# Designing an antibody against a 1,3-beta-glucan synthase regulator

The target is a 1,3-beta-glucan synthase regulator, or possibly one domain of it.

Target sequence: MADIQDLIDRLNSSSKHEIFWLGAADKSQISNLENALMLTFPEDFKVFLEKTGGGGVVEQEISGIEDNNALAEFGGTIFYDTNYCRKEYSLPDNLVVIYLKDDEVCWCIDTSKNNNGVVVSFDLFSKKIAKNLFPSFYDFFKEYVELRS

Its site spans strands (Lys101, Asp102, Val105, Trp107, Asp123, Ala130, Lys131, Leu133, Phe134), loops (Glu59, Gln60, Asp103, Glu104, Phe125) and helical residues (Glu143, Leu147, Arg148). The binder is an antibody Fv.

Starting design: VH: EVQLQESGPSLVKPSQTLSLTCSVTGDLVSSKEWSWIRKFPGNKLEYMGYIKKDGRAFYHPSLKSRISITRDTSKNQYYLQLNSVTTEDTATYYCASGDRRVWGAGTTVTVSS VL: DIVLTQSPATLSVTPGDSVSLSCRASQSVLYDLHWYQQKSHESPRLLIKYADIRISGIPSRFSGSGSGTDFTLSINSVETEDFGMYFCQQTRLFPYTFGGGTKLEIK

Modelled complex:
């Protein structure tokens, strides 16, 4: 948690990649999104959205809240990406899409009681969780930054 | 069944532009990501770039100044343009689906004076 | 760029042998490592996605393992149709990259 800002600063300081953040999201917009998706985000992910709104490295963006409008229906928003995967790929109600890896997998935060905060890989083809990738959004974001710094 | 087929010249002179077409059947070009990949003599593969569902294209940094990937949804095709070619661009060029499951047969392009 | 190093460059075997092909990444790619077969005069064929998920229609003698930086493609009891080139590819960090390949040939 305390280190989310440090990771943002590390990524912003890198000259390797073009960086684009969607812009800080208000707590009320984060709450609107939680209500619309009928789940609760882990605290470290909320902090990330409050500071950046999502985004990151161009072409490898983390899903977020665009224009401080949690319910905007554009690709790359959490709202659109999660609902699209729910509709088209039977994404479980407890998963939130945070990274559209490619046409075959997406990476999600699991908000279920037994696995809360774990970042998982969901295979869009088999419609199953394929891997537990990271124990938290923070650990995901740490590696995201380390690979791109 | 999704099928991909490359078409274009087999011989291009240095400094010219290489233009290739990938014809897509069995799916809409607007519904998936599509890529261009080439294989050099000596079996080295290079991922040249891809076009996303929204039409934005992304390119290997070493090619970024001279490559273009575009599509035409009415013809259900996507395209590769590679400007200012040299003999080092001699390769077999493949179009492929973003999920890596479907590849064209490949087209060999020789760049020679 | 993430460099993938495949070893050995050439692997000569008799049909019926079991073999392992190595792919090592210059930095972690987690599970975002895929294996392809390419026979003479054919396009690449995806065998294994995401380190260890076999593609539908690929024979069960093919399997993948590993994570992070070290990955293995195993072929249990090589058949004559298996001879050709094998490539690994990472899709963790753009630009996506391929290994240099392993040639599987008859002894």
């Amino acid at each position: 948690m305390a280190d989310i800002q440090d990771l943002i600063d590390r990524l912003n300081s890198s000259s390797k990649h073009e960086i684009f953040w969607l812009g800080a999201a208000d707590k009320s917009q984060i709450s609107n999104l939680e209500n619309a998706l009928m789940l609760t985000f882990p605290e470290d992910f909320k902090v990330f959205l409050e500071k950046t709104g999502g985004g990151g490295v161009v072409e490898q963006e983390i899903s977020g809240i665009e224009d401080n409008n949690a319910l905007a229906e554009f690709g790359g928003t959490i709202f659109y990406d999660t609902n699209y995967c729910r509709k088209e790929y039977s994404l479980p109600d407890n998963l939130v899409v945070i990274y559209l890896k490619d046409d075959e997998v997406c990476w999600c935060i699991d908000t279920s009681k037994n696995n809360n905060g774990v970042v998982v890989s969901f295979d869009l083809f088999s419609k199953k969780i394929a891997k537990n990738l990271f124990p938290s959004f923070y650990d995901f974001f740490k590696e995201y930054v380390e690979l791109r710094s | 069944e999704v099928q991909l087929q490359e078409s274009g010249p087999s011989l291009v002179k240095p400094s010219q532009t290489l233009s290739l077409t990938c014809s897509v059947t069995g799916d809409l070009v607007s519904s998936k990501e599509w890529s261009w990949i080439r294989k050099f003599p000596g079996n080295k593969l290079e991922y040249m770039g891809y076009i996303k569902k929204d039409g934005r294209a992304f390119y290997h940094p070493s090619l970024k100044s001279r490559i273009s990937i575009t599509r035409d949804t009415s013809k259900n095709q996507y395209y590769l343009q590679l400007n200012s070619v040299t003999t080092e661009d001699t390769a077999t060029y493949y179009c492929a689906s973003g999920d890596r499951r479907v590849w064209g047969a490949g087209t060999t392009v020789t760049v020679s004076s | 760029d993430i460099v993938l190093t495949q070893s050995p460059a050439t692997l000569s075997v008799t049909p019926g042998d079991s073999v392992s092909l190595s792919c090592r990444a210059s930095q972690s790619v987690l599970y975002d490592l895929h294996w392809y077969q390419q026979k003479s005069h054919e396009s690449p064929r995806l065998l294994i996605k995401y380190a260890d998920i076999r593609i539908s229609g690929i024979p069960s003698r093919f399997s993948g393992s590993g994570s992070g930086t070290d990955f293995t493609l195993s072929i249990n009891s090589v058949e004559t149709e298996d001879f050709g080139m094998y490539f690994c590819q990472q899709t963790r960090l753009f630009p996506y990259t391929f290994g240099g390949g392993t040639k599987l040939e008859i002894k």

H: and L: mark the binder's heavy and light chains, each numbered sequentially, while unprefixed residues belong to the target. Each variant is compared with the parent sequence, the best design so far. All structures and binding effects here are computed, not measured.

## The helix and the acidic loops

Problem: What happens on changing H:phenylalanine 58 to valine in CDR-H2 and L:arginine 92 to threonine in CDR-L3?

Solution: The pair is predicted to improve binding, and both edits enter the parent sequence. H:Val58 rests against Glu59, as the ring did. L:Arg92 lay against Trp107 and Leu147 and formed a salt bridge with Glu143, but sat near the positive Arg148. Threonine only grazes the target, and neighbouring L:Leu93 gains contact with Leu147. Relief of charge repulsion may help, although neither edit is tested alone.

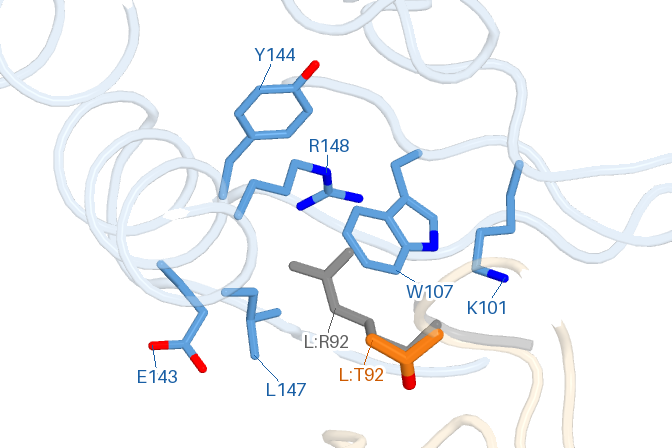
L:arginine 92 to threonine near Trp107, Glu143, Leu147 and Arg148, with the old side chain gray, the new one orange and target residues blue. The close-ups each come from a single predicted structure, whose polar contacts are dashed; a bond that most other predictions lack is treated as absent in the text.

Problem: How does L:threonine 91 to aspartate, in CDR-L3, fare?

Solution: It is predicted to impair binding greatly. The backbone hydrogen bond to Lys101 survives and a salt bridge to it forms, but the new carboxylate lies near Asp102. Salt bridges from H:Arg100 to Asp102 and L:Lys49 to Asp123 vanish. Repulsion and these losses probably outweigh the new pairing.

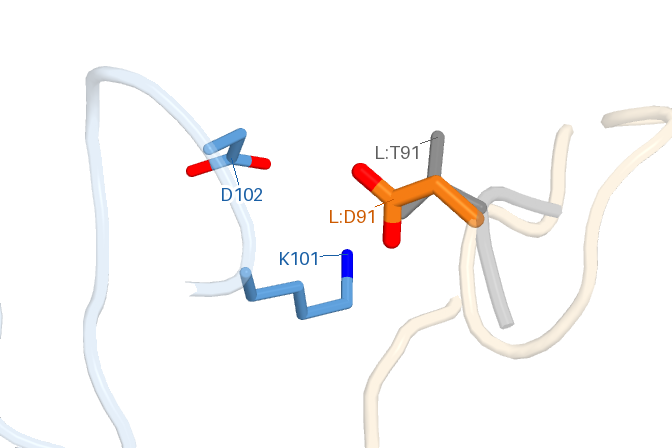
L:threonine 91 to aspartate, with Lys101 and Asp102.

Problem: What follows from H:lysine 32 to methionine, in CDR-H1?

Solution: This edit is predicted to be harmful. Both side chains merely brush Asp103, so contacts do not explain the result. Positive charge might help at a distance from this acidic loop.

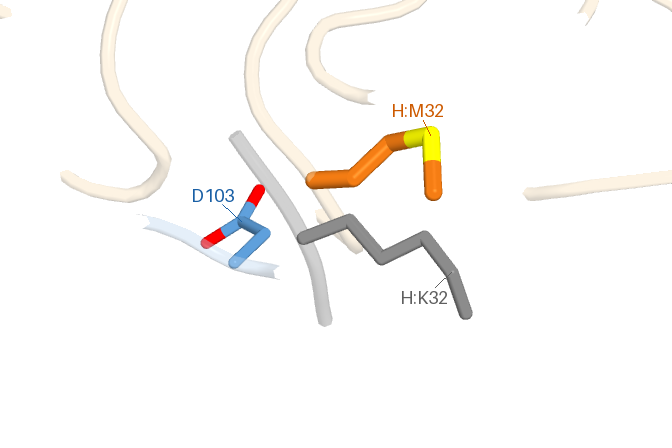
H:lysine 32 to methionine, with Asp103.

## Around Asp123 and Lys131

Problem: What is the effect of L:isoleucine 53 to glutamate, in CDR-L2?

Solution: The variant is predicted to improve binding and becomes the parent sequence. Isoleucine hardly reached Ala130 and Lys131, whereas glutamate forms a salt bridge with Lys131. L:Asp32 also gains packing and a salt bridge with Lys101. These attractions appear to outweigh the glutamate's closeness to Asp123.

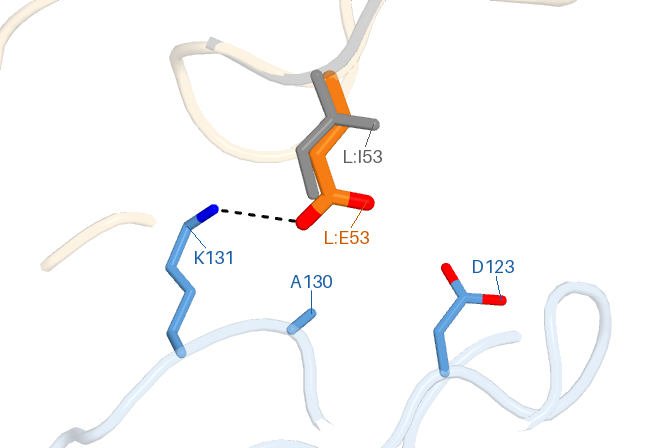
L:isoleucine 53 to glutamate, with Asp123, Ala130 and Lys131.

Problem: What comes of combining H:glutamate 33 to arginine, in CDR-H1, with L:lysine 49 to phenylalanine, in the framework?

Solution: Together they are predicted to be very harmful. Arginine removes a like-charge pairing with Asp103 and forms a salt bridge with Asp102, but gives up a backbone hydrogen bond to Asp103. Phenylalanine cannot replace the lysine's salt bridges to Glu104 and Asp123. Leaving those acids without the lysine is a plausible cause, though the edits cannot be separated.

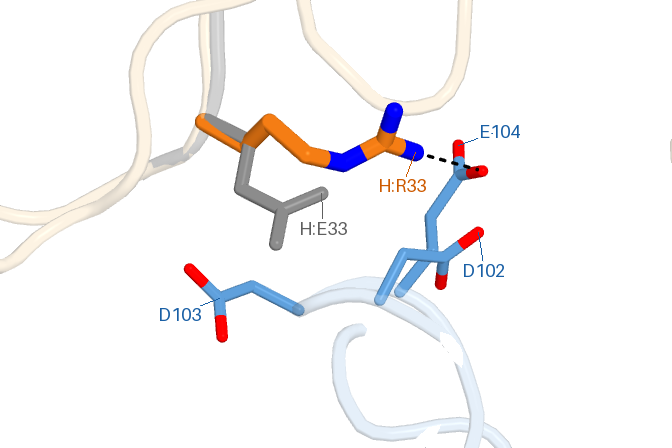
H:glutamate 33 to arginine, with Asp102, Asp103 and Glu104, and the old binder laid onto the new pose.

Problem: Does L:aspartate 52 to glutamate, in CDR-L2, make a difference?

Solution: It is predicted to impair binding. Either acid pairs with Lys131, but with glutamate, L:Tyr50 loses its backbone hydrogen bond to that lysine and L:Glu53 loses its salt bridge. The extra methylene seems to disturb an arrangement shared among neighbours.

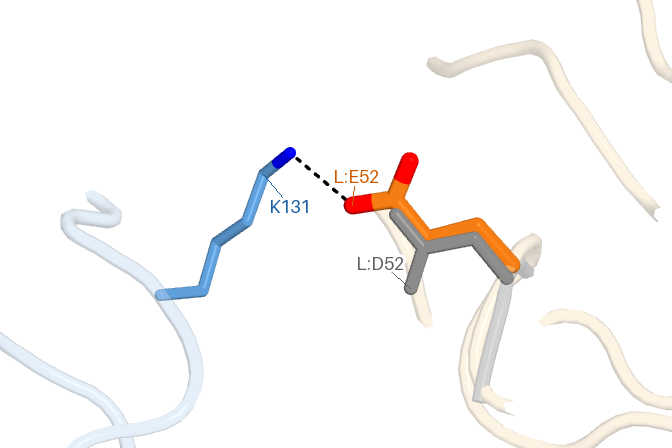
L:aspartate 52 to glutamate, with Lys131.

## Beside Leu147 and Leu133

Problem: How does a variant fare with L:glutamine 27 to phenylalanine in CDR-L1 and L:threonine 91 to glutamine in CDR-L3?

Solution: The combination is predicted to be harmful. The ring settles against Glu146 and Leu147, where glutamine scarcely touched Leu147, and L:Gln91 keeps the backbone hydrogen bond to Lys101. However, L:Leu30 loses packing with Glu143, L:Asp32 loses packing with Lys101, and H:Arg100 loses its salt bridge to Asp102. Either edit could be responsible.

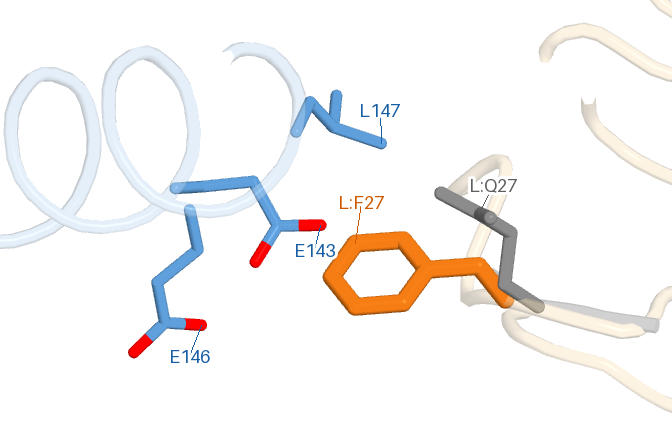
L:glutamine 27 to phenylalanine, with Glu143, Glu146 and Leu147.

Problem: What does L:tyrosine 31 to phenylalanine do in CDR-L1?

Solution: It is predicted to be harmless but no improvement, so the parent sequence stays. Both rings lie against Lys131 and Leu133, suggesting that the hydroxyl contributes little.

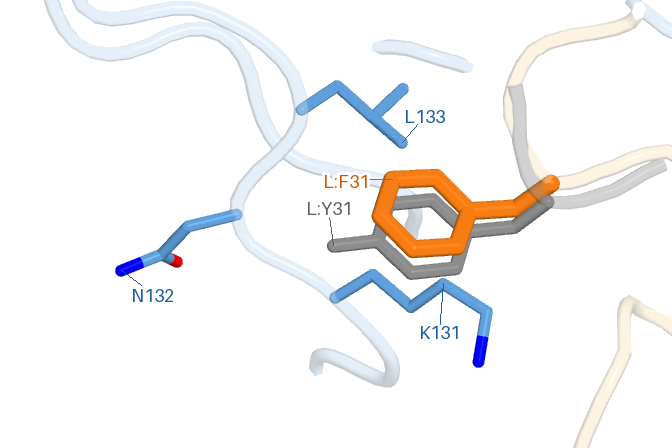
L:tyrosine 31 to phenylalanine, with Lys131, Asn132 and Leu133.

Problem: And L:tyrosine 31 to glycine?

Solution: Glycine is predicted to impair binding. It makes no lasting contact with the target, although L:Glu53 now leans on Lys131. Taken with the phenylalanine variant, this suggests that the ring matters because it covers Leu133 and the hydrocarbon stem of Lys131.

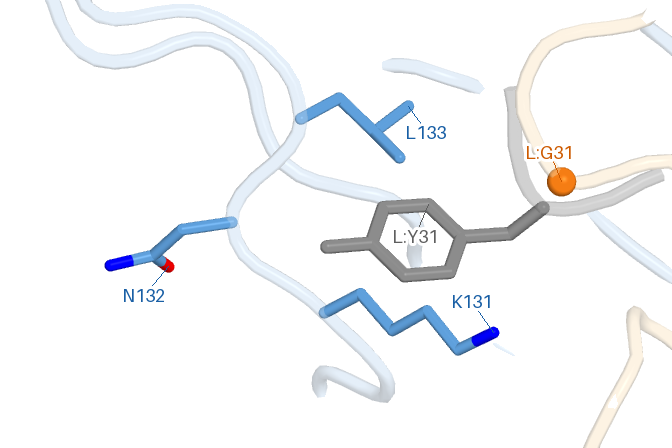
L:tyrosine 31 to glycine, with Lys131, Asn132 and Leu133.

Problem: What about L:glutamine 27 to threonine, in CDR-L1?

Solution: The edit is predicted to leave binding about the same and is not kept. Both residues only skim Leu147, as suits a peripheral position.

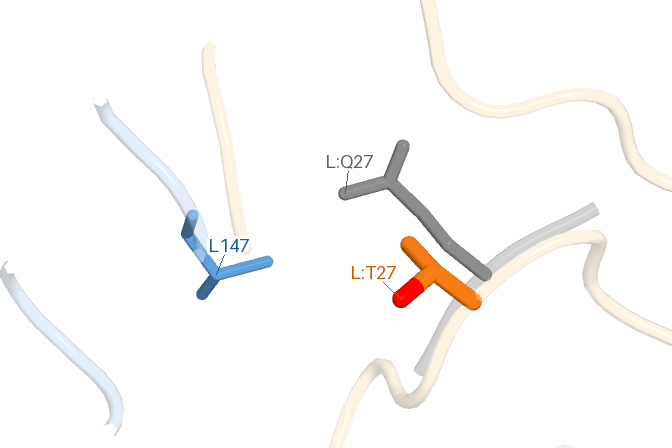
L:glutamine 27 to threonine, with Leu147.

## Glu104 and the flanks of the site

Problem: What results from H:aspartate 99 to asparagine, in CDR-H3?

Solution: It is predicted to be helpful and joins the parent sequence. Aspartate made little contact with Glu104 or Phe125, but asparagine packs against Glu104 and hydrogen-bonds to it. H:Arg101 gains packing with Glu104 and Phe125, and L:Tyr50 with Lys101, although H:Arg100 loses its salt bridge to Glu104. An amide probably fits better because it can donate a hydrogen bond to a carboxylate that would repel aspartate.

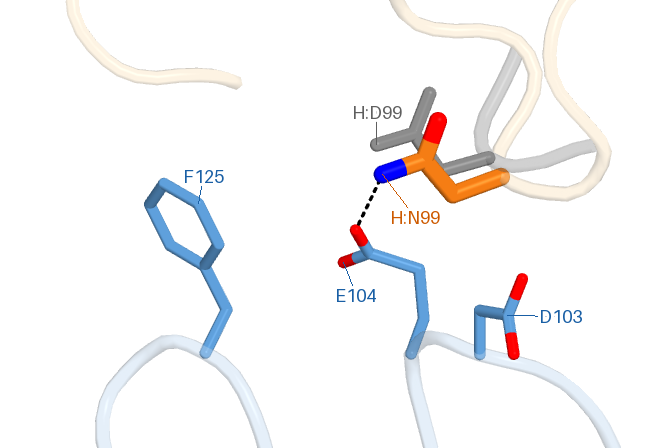
H:aspartate 99 to asparagine, with Asp103, Glu104 and Phe125.

Problem: What happens with H:lysine 32 to arginine in CDR-H1 alongside L:leucine 93 to serine in CDR-L3?

Solution: This pair is predicted to impair binding severely. Arginine, like lysine, just brushes Asp103. Serine abandons leucine's packing against Leu147 and Arg148, and L:Leu30 also loses Leu147, though L:Thr92 gains contact with it. Reduced hydrophobic cover of the helix is a likely explanation, but the arginine may contribute.

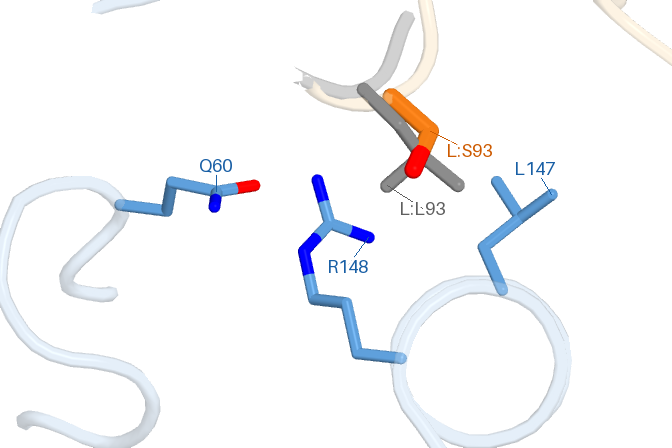
L:leucine 93 to serine, with Gln60, Leu147 and Arg148.

Problem: What is the outcome of L:glutamate 53 to phenylalanine in CDR-L2 with L:threonine 91 to isoleucine in CDR-L3?

Solution: The variant is predicted to be very harmful. Phenylalanine trades the Lys131 salt bridge for contact with Ala130. Isoleucine retains the backbone hydrogen bond to Lys101, yet L:Asp32 and L:Tyr50 no longer pack against that lysine. The missing charge and the disturbance around Lys101 may both count.

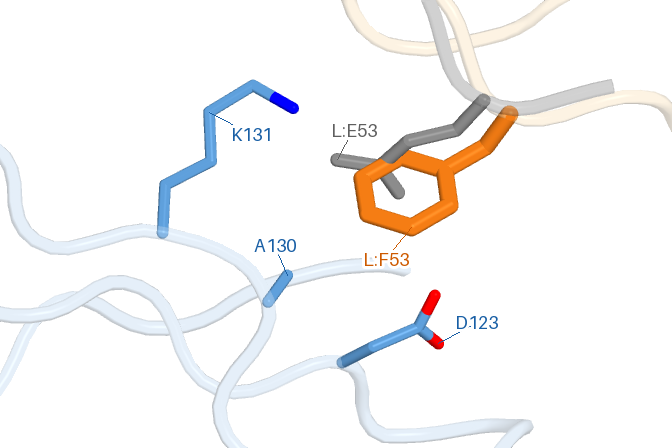
L:glutamate 53 to phenylalanine, with Asp123, Ala130 and Lys131.

## The strands and their adjoining loop

Problem: How does the design respond to L:tyrosine 50 to arginine, in CDR-L2?

Solution: The edit is predicted to impair binding greatly. Tyrosine packed against Lys101 and Val105, hydrogen-bonded to Asp102 and made a backbone hydrogen bond with Lys131. Arginine offers only a salt bridge to Asp123, apparently a poor substitute for a residue linking so much of the site.

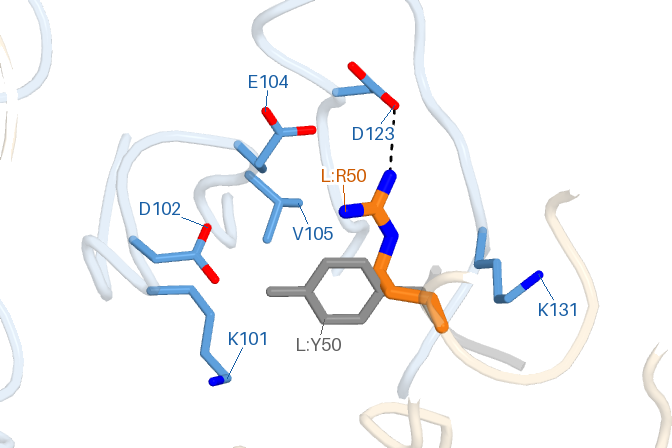
L:tyrosine 50 to arginine, with Lys101, Asp102, Val105, Asp123 and Lys131.

Problem: What does L:leucine 30 to valine, in CDR-L1, bring?

Solution: It is predicted to be strongly harmful. Leucine nestled among Trp107, Phe134, Glu143 and Leu147, while valine reaches only Phe134. The shorter side chain probably leaves this largely hydrophobic patch underfilled.

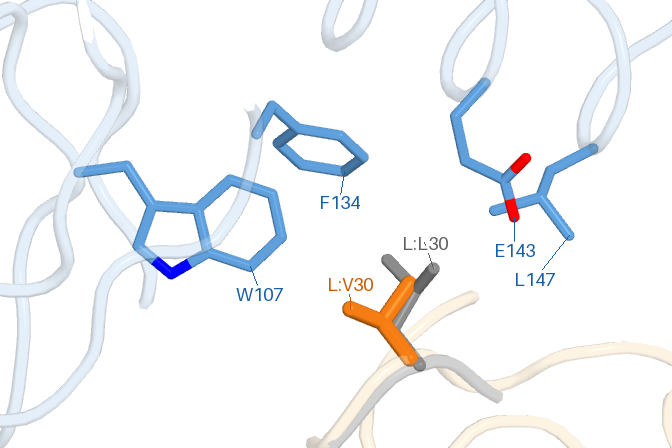
L:leucine 30 to valine, with Trp107, Phe134, Glu143 and Leu147.

Problem: What is the effect of H:arginine 100 to methionine, in CDR-H3?

Solution: The change is predicted to impair binding sharply. Arginine only grazed Asp102, and methionine has no steady contact. L:Leu30 loses packing with Leu147, and L:Tyr50 with Lys101. The slight direct contact does not explain so large an effect, but the positive charge may help position the binder against the acidic surface.

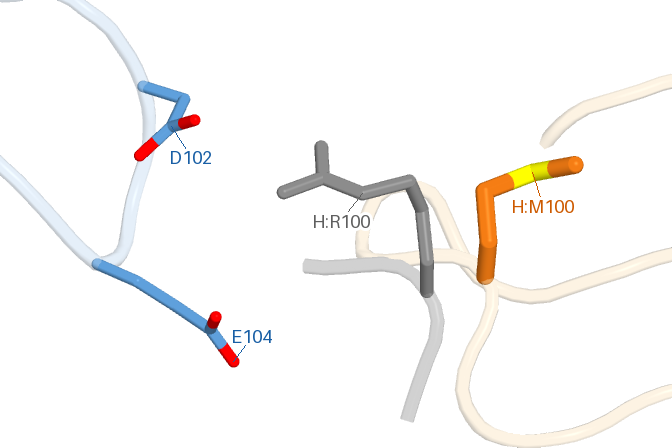
H:arginine 100 to methionine, with Asp102 and Glu104.

## What the target wants

The best design carries H:phenylalanine 58 to valine, H:aspartate 99 to asparagine, L:isoleucine 53 to glutamate and L:arginine 92 to threonine. It is predicted to bind far better than the starting design, and its interface is modelled with confidence.

Final design: VH: EVQLQESGPSLVKPSQTLSLTCSVTGDLVSSKEWSWIRKFPGNKLEYMGYIKKDGRAVYHPSLKSRISITRDTSKNQYYLQLNSVTTEDTATYYCASGNRRVWGAGTTVTVSS VL: DIVLTQSPATLSVTPGDSVSLSCRASQSVLYDLHWYQQKSHESPRLLIKYADERISGIPSRFSGSGSGTDFTLSINSVETEDFGMYFCQQTTLFPYTFGGGTKLEIK

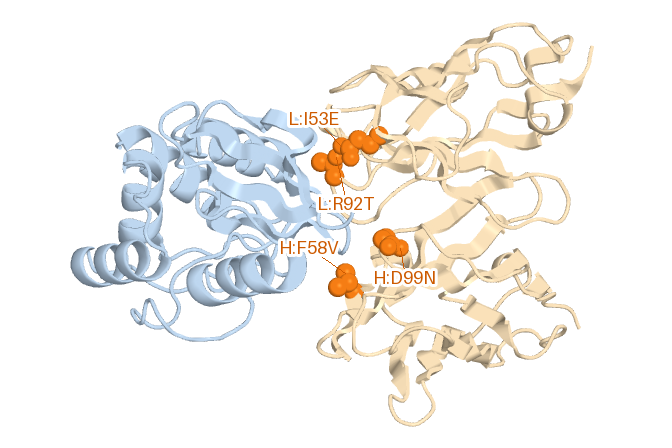
The whole final complex, with the target pale blue, the binder pale orange and side chains that differ from the start as orange spheres.

The predictions favor well-fitted packing from the light chain: L:Leu30 against Trp107, Phe134 and the helix, L:Tyr50 across Lys101, Asp102 and Val105, and an aromatic ring at L:31 over Lys131 and Leu133. L:Leu93 probably helps by covering Leu147.

They also favor acids around Lys131, with aspartate at L:52 and glutamate at L:53. Facing the acidic stretch from Asp102 to Glu104, they favor a neutral hydrogen-bond donor at H:99, along with H:Lys32, H:Arg100 and, less certainly, L:Lys49. Threonine remains the preferred residue at L:91, while L:27 accepts glutamine or threonine.

The predictions argue against shortening L:Leu30, removing the ring at L:31 or L:50, placing an acid beside Asp102, and accepting a new salt bridge at the cost of neighbouring contacts.